Designing a minibinder against a DUF503 domain-containing protein

A sheet of beta strands poses an awkward chemical problem for a helical binder. This one, on a DUF503 domain-containing protein from Calditrichota, mixes nonpolar side chains with charged ones and exposed backbone. A binder has to cover the oily patches while leaving polar groups a partner or access to water.

The target sequence: MKMTVGLLAIEIIIPQSGSLKDKRMVINHIKDRLQGKFNVSVAEVGYQEKWQRAQVAIAQVSADRNYVEKTLHKIFRLSDDEHQFEIITYEFEYI

The starting binder, 72 residues long: SPEEGAEKVAEALIAFLKELSDMSPEEIFEYLKKKVKSKLLIELLEEILEEGWVKSPKIKEAVERLLKFKEQ

Here is the predicted structure of the unmutated complex.
């Protein structure tokens, strides 16, 4: 068995969001940016009802674990550099 | 939609699970028990079963056993 799944979960705060609509715009922006630059799947997976908080999951399956690690670390750095939100916690997991 | 988004993240996990199809349910369970650690990954597996996104009886059995084990 030679496949790996990498998962990056980030929990973010969106200080300027005043509605679920505002949050969705921020989430859609990062989803579009990441999926446009990388071959990954991105979804909001937690805190769906909160105006200023979200958990976002980024996943990639590949036969090349090093590629997955590099991709997800690159994504973390890009996400950490975003001005629209702040990362509170994060977790990487590989299976 | 929120469900469509979660399905896209689960797609990577579903593709991975299909690669385990040559293993017995016990072998799949033991492998996943060793590898699956995060709450998020557990929740994704729960959703995959609830939504019926995995068809293989062997994989379903192994994942169900894993989820029960992790509840403890």

All structures here are models, so read every effect on binding as a prediction and not a measurement.

At the outset, the binder's first helix lies across target M3, V5, S41 to A43 and V61. Its third helix meets target L7, V45, E93 and I95, and the loop before that helix hydrogen-bonds to target E93. Each step edits the binder and compares the result with the reference, the best design so far.

Step 1 makes E19S and L41M. Carrying both, the binder is predicted to attach much more firmly. S19, in the first helix, keeps the glutamate's contact with target M3 and adds a hydrogen bond to its backbone. M41, in the third, still lies against target E93 and I95 but also reaches L7, plausibly because methionine is long and flexible. Either edit could be responsible, and both enter the reference.

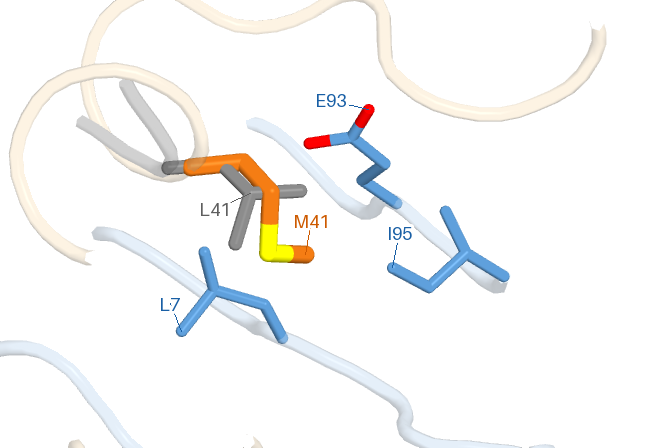
L41M beside target L7, E93 and I95, with the old side chain in gray, the new one in orange and target residues in blue. Dashes in these pictures mark polar contacts in a single prediction; some don't hold up in repeat predictions, and the text doesn't count them.

Step 2 makes P2R and F16A. Relative to the reference, the pair makes the predicted interaction stronger. Neither residue at position 2 touches the target steadily here. F16 spread over target M3, T4, V5 and I95, whereas A16 keeps only V5, and binder S19 now reaches target K2. Removing the ring may let the first helix settle better, though that edit is not tested alone. Both are kept.

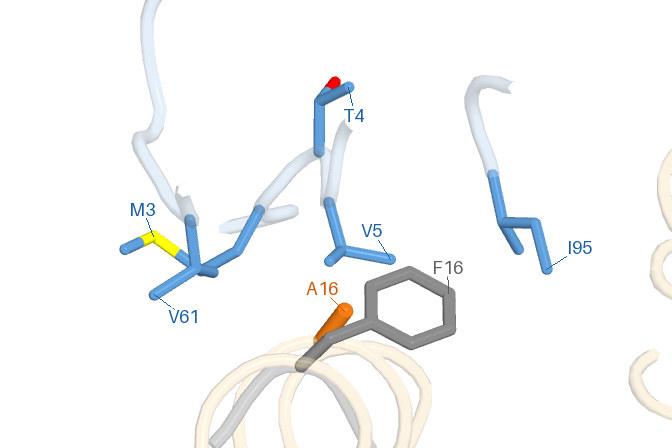
F16A with target M3, T4, V5, V61 and I95.

Step 3, E3N with L40V, leaves the predicted hold about as it was. N3 gives up a salt bridge to target K31 and a backbone hydrogen bond to target E44, but also escapes E44's like charge. In the third helix, V40 stays on target L7 and trades V45 for A9 and Q55. The exchanges may offset each other, or matter little. The reference is unchanged.

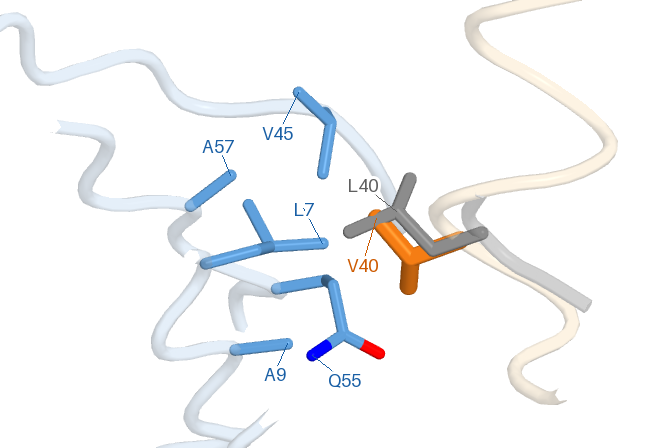
L40V with target L7, A9, V45, Q55 and A57.

Step 4 makes L40N and L44D. With these, the binder is expected to attach far less firmly. L40 covered target L7 and V45, and L44 grazed L7. The variant has no reliably modelled placement, so its contacts are unknown. Polar groups probably lose their water against this oily patch and gain little in return. Neither edit is kept.

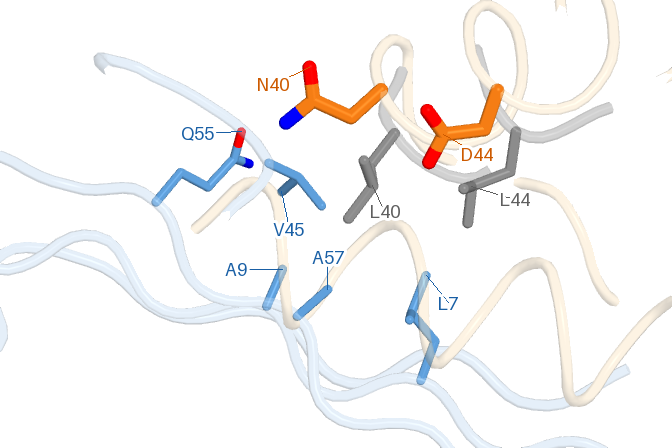
L40N and L44D laid onto the earlier design's pose, with target L7, A9, V45, Q55 and A57.

Step 5, V9I, makes the predicted interaction neither clearly stronger nor weaker. V9, in the first helix, rests on target S41, V42 and A59, and isoleucine extends this to A43, A57 and I58. The site seems to have room for another methylene without rewarding it. Valine stays.

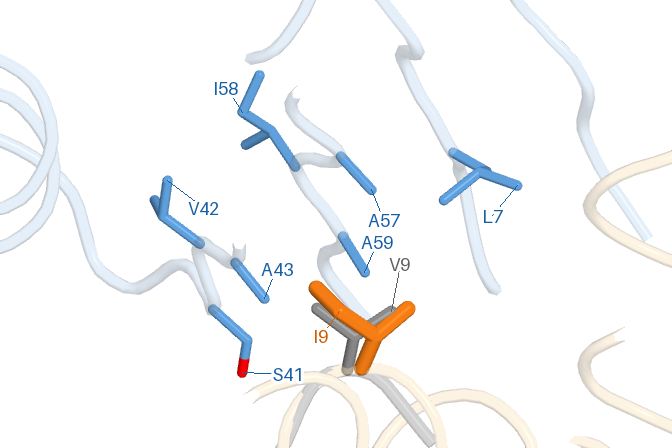
V9I with target L7, S41, V42, A43, A57, I58 and A59.

Step 6, L13F with K37Y, leaves the predicted hold much looser. L13 only brushed target V5 and I95, while F13 presses on both and on L7. In the loop, Y37 keeps the backbone hydrogen bond to target E93 and adds bonds to E91 and the F92 backbone. These gains do not explain the result. Binder V9 loses target A59, hinting that added bulk displaces the first helix. Both edits are dropped.

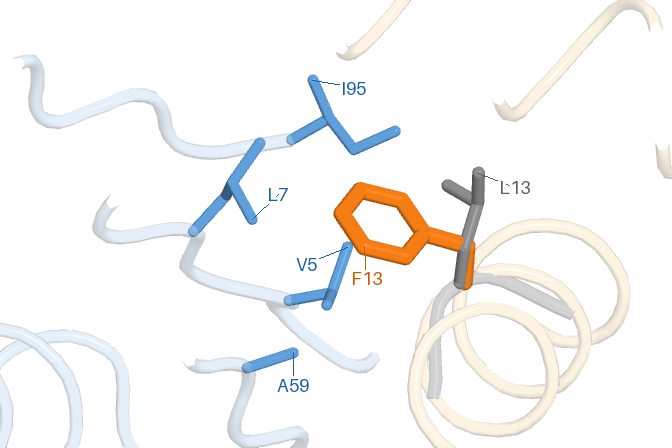
L13F with target V5, L7, A59 and I95.

Step 7 makes K35Y and M41R. Carrying them, the binder is predicted to attach much less firmly. K35, in the second helix, lay on target I95, close to the like charge of R65, and M41 spanned target L7, E93 and I95. The variant cannot be placed with confidence. Burying arginine against L7 and I95 is a plausible cause, even with E93 nearby, but the tyrosine may contribute. The reference stands.

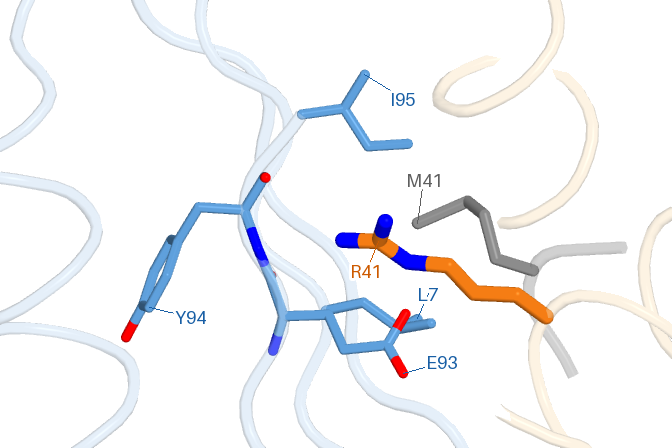
M41R with target L7, E93, Y94 and I95.

Step 8 is Y31K, which on its own makes the computed interaction far weaker. In the reference, this second-helix tyrosine lies against target K2 and I95 and hydrogen-bonds to K2. Lysine makes no lasting contact, and binder V9 and L20 lose target A59 and K2 respectively. The likely costs are losing a broad ring over I95 and bringing positive charge near K2. Tyrosine stays.

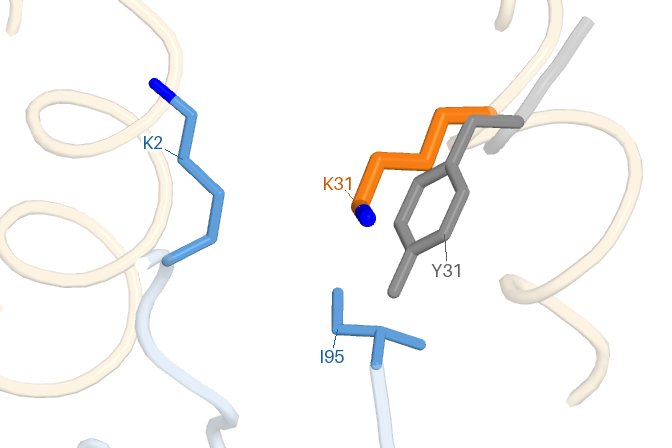
Y31K with target K2 and I95.

Step 9, A12G with K37R, leaves the predicted hold looser. A12 sat on target V61, but glycine only skims V5 and V61, and binder A15 loses V61 too. R37 makes the same backbone bond to target E93 as lysine did. Suspicion therefore falls on glycine, which removes nonpolar surface and tends to destabilize helices, though the edits are not separated. Neither is kept.

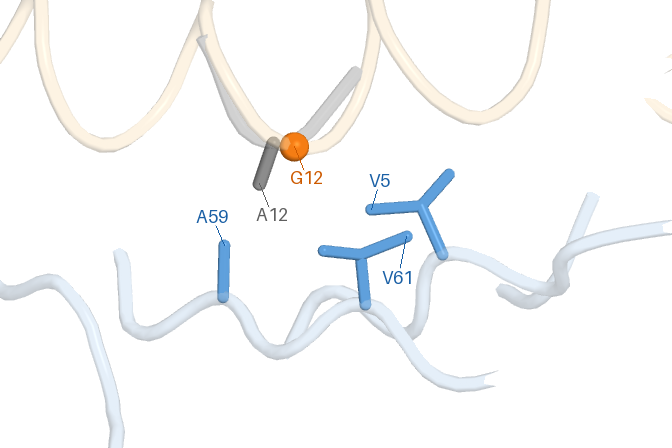
A12G with target V5, A59 and V61.

Step 10 is A12P. Carrying it, the binder is predicted to attach more firmly. Where alanine met only target V61, proline also meets S41, A59 and Q60, and binder V9 shifts from target A59 to A43. Proline usually strains a helix, but here its compact ring appears to fill space against the sheet, which also fits the glycine result. P12 joins the reference.

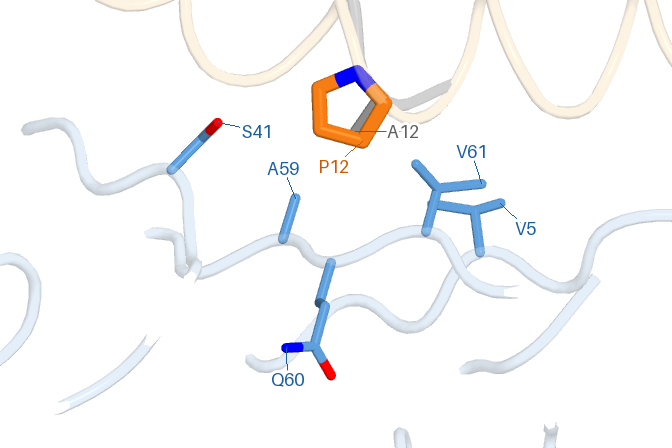
A12P with target V5, S41, A59, Q60 and V61.

Step 11, L13V, makes the modelled interaction neither appreciably stronger nor weaker. L13 now rests on target I95, while the shorter valine loses that contact and just grazes V5. Reaching I95 from this part of the first helix seems dispensable. The reference keeps leucine.

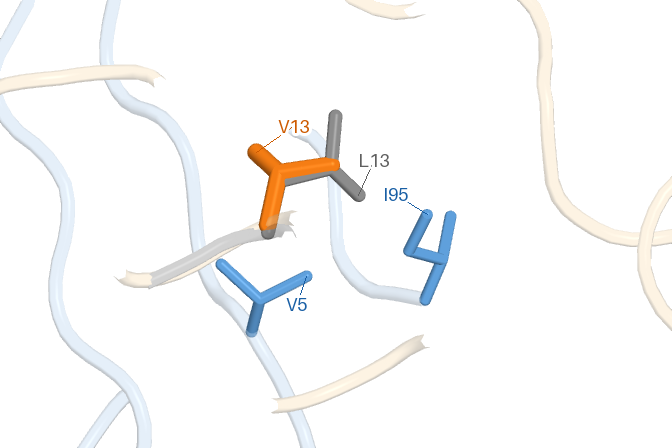
L13V with target V5 and I95.

Step 12, E4D with M41F, leaves the predicted hold far looser. Neither acid at position 4 has a steady target partner. F41 keeps methionine's contacts with target L7, E93 and I95 and adds V5, but binder L13 loses target I95 and binder L44 loses target L7. The rigid ring may prop its neighbors off the sheet, although an effect of D4 on the helix cannot be excluded. Both edits are discarded.

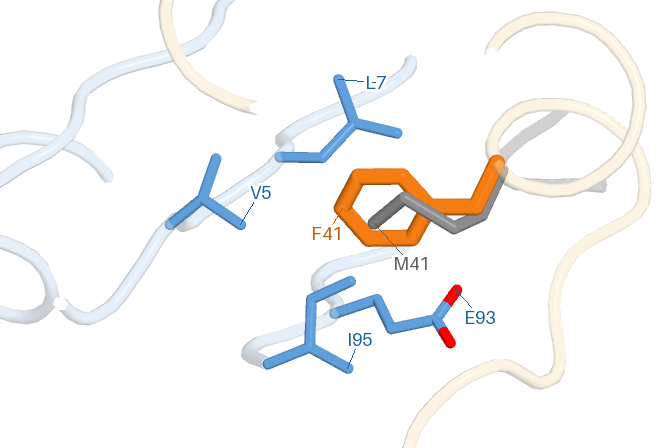
M41F with target V5, L7, E93 and I95.

Step 13 makes V36N and L44E. With this pair, the binder is expected to attach far less firmly. V36, in the loop, covered target I95, and L44 covered target L7. No dependable pose emerges to show the new contacts. As in step 4, polar groups replace nonpolar ones facing oily residues, a probable cause that cannot be pinned on either edit. The reference remains.

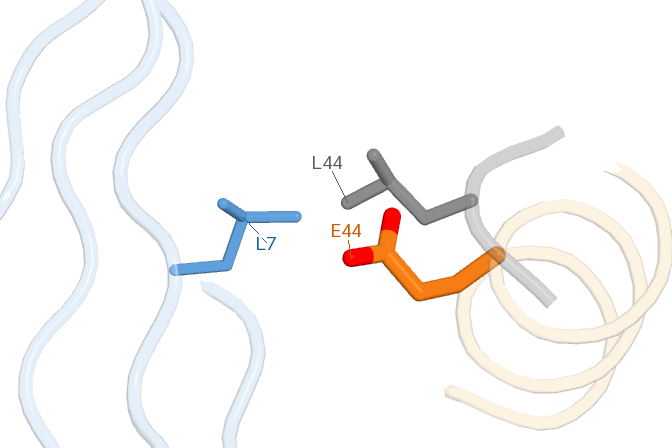
L44E laid onto the earlier design's pose, with target L7.

Step 14 makes L13I and L20R. Relative to the reference, they make the predicted interaction stronger. I13 gives up target I95 and lightly touches V5. R20, late in the first helix, keeps leucine's contact with target K2 and adds a hydrogen bond to the M3 backbone. Binder V9 regains target A59, while binder P12 loses Q60 and Y31 loses K2. Since V13 behaved like I13 without a gain, arginine is the likelier contributor, though this is unproven. Both are carried forward.

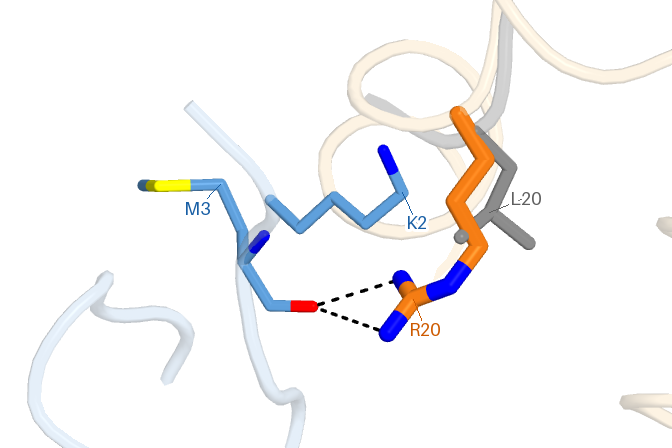
L20R with target K2 and M3.

Step 15 tries V9I on this newer reference and leaves the predicted hold essentially as it was. Isoleucine keeps target S41, V42, A43 and A57 but loses A59, and binder L44 slips off target L7. Again the larger side chain seems only to rearrange the packing, and V9 stays.

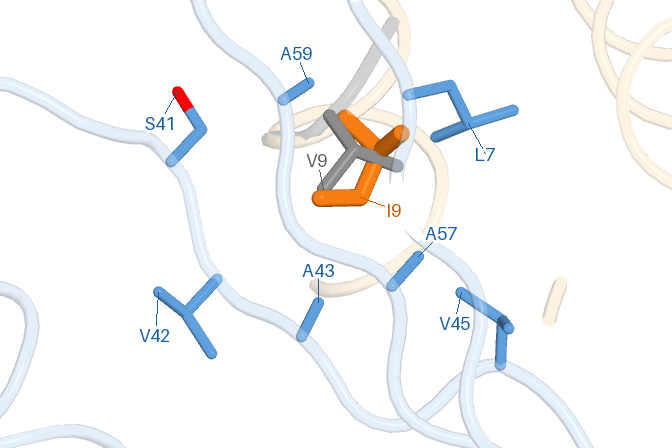
V9I with target L7, S41, V42, A43, V45, A57 and A59.

Step 16 is M23E. Carrying it, the binder is predicted to attach with about equal firmness. This loop position still touches target K2 and now forms a salt bridge with it. Binder A16 gains target M3, but R20 loses its bond to the M3 backbone. The trade may cancel out, and exposed salt bridges are often worth little. Methionine stays.

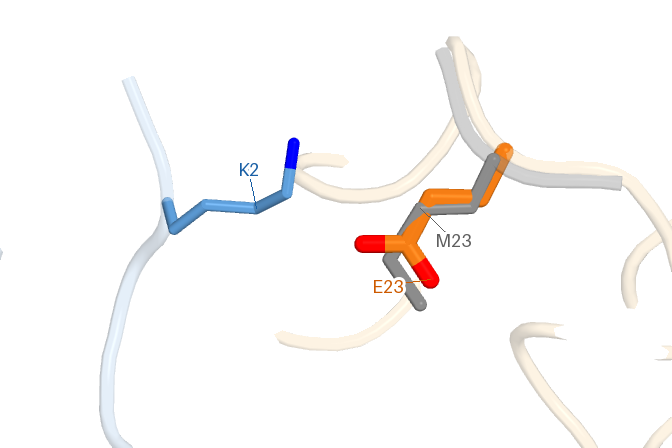
M23E with target K2.

Step 17, K35R, makes the computed interaction neither noticeably stronger nor weaker. Arginine lies on target I95 as lysine did, and its charge is no longer close to target R65. That repulsion was apparently minor, and the edit is not adopted.

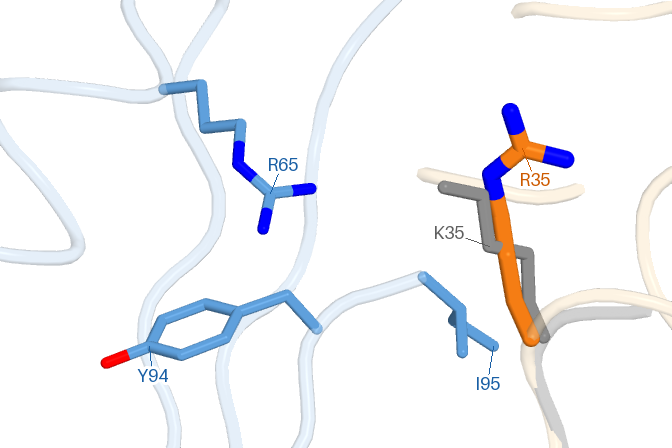
K35R with target R65, Y94 and I95.

Step 18, I13F with A16S, leaves the predicted hold much looser. F13 expands a light touch on target V5 into packing on V5, L7 and I95. S16 keeps V5 and adds a hydrogen bond to the target M3 backbone. Yet binder V9 loses target A59 and L44 loses target L7. The echo of step 6 suggests that the ring wedges the surfaces apart, although F13 is never tested alone. Both edits are dropped.

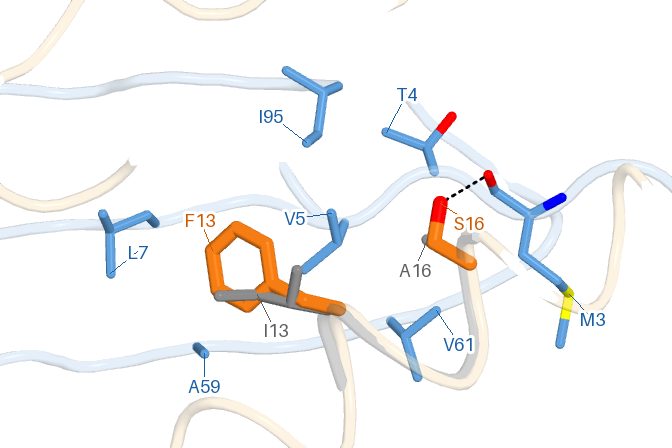
A16S and I13F with target M3, T4, V5, L7, A59, V61 and I95.

The best design overall comes from step 14 and carries P2R, A12P, L13I, F16A, E19S, L20R and L41M. Its interface is confidently modelled, and it is predicted to bind far more strongly than the start.

The final sequence: SREEGAEKVAEPIIAALKSRSDMSPEEIFEYLKKKVKSKLMIELLEEILEEGWVKSPKIKEAVERLLKFKEQ

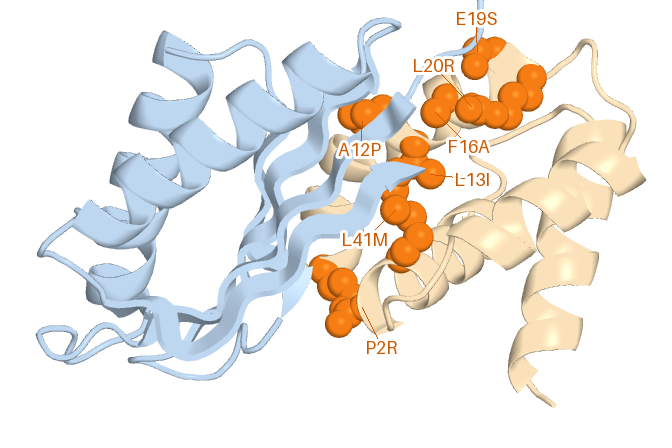
The whole final complex, with the target in pale blue, the binder in pale orange and side chains that differ from the start as orange spheres.

On this target, the predictions favor compact nonpolar side chains along the binder's first helix: valine or isoleucine at 9 over target S41 to A43, proline at 12 against A59 and V61, an aliphatic residue at 13, and alanine at 16 over V5. Around target L7 and I95, they favor tyrosine at binder position 31, valine at 36, leucine or valine at 40, methionine at 41 and leucine at 44. Polar contacts belong around this core. Binder S19 and R20 bond to the target M3 backbone, K8 to target S41, and K37 and S38 to target E93.

The predictions argue against lysine at 31 and, from paired edits only, against glycine at 12, phenylalanine at 13 or 41, and polar or charged residues at 36, 40, 41 and 44. Adjusting charges at the rim brings little predicted benefit, and extra contacts are a poor guide when they come at the expense of neighboring ones.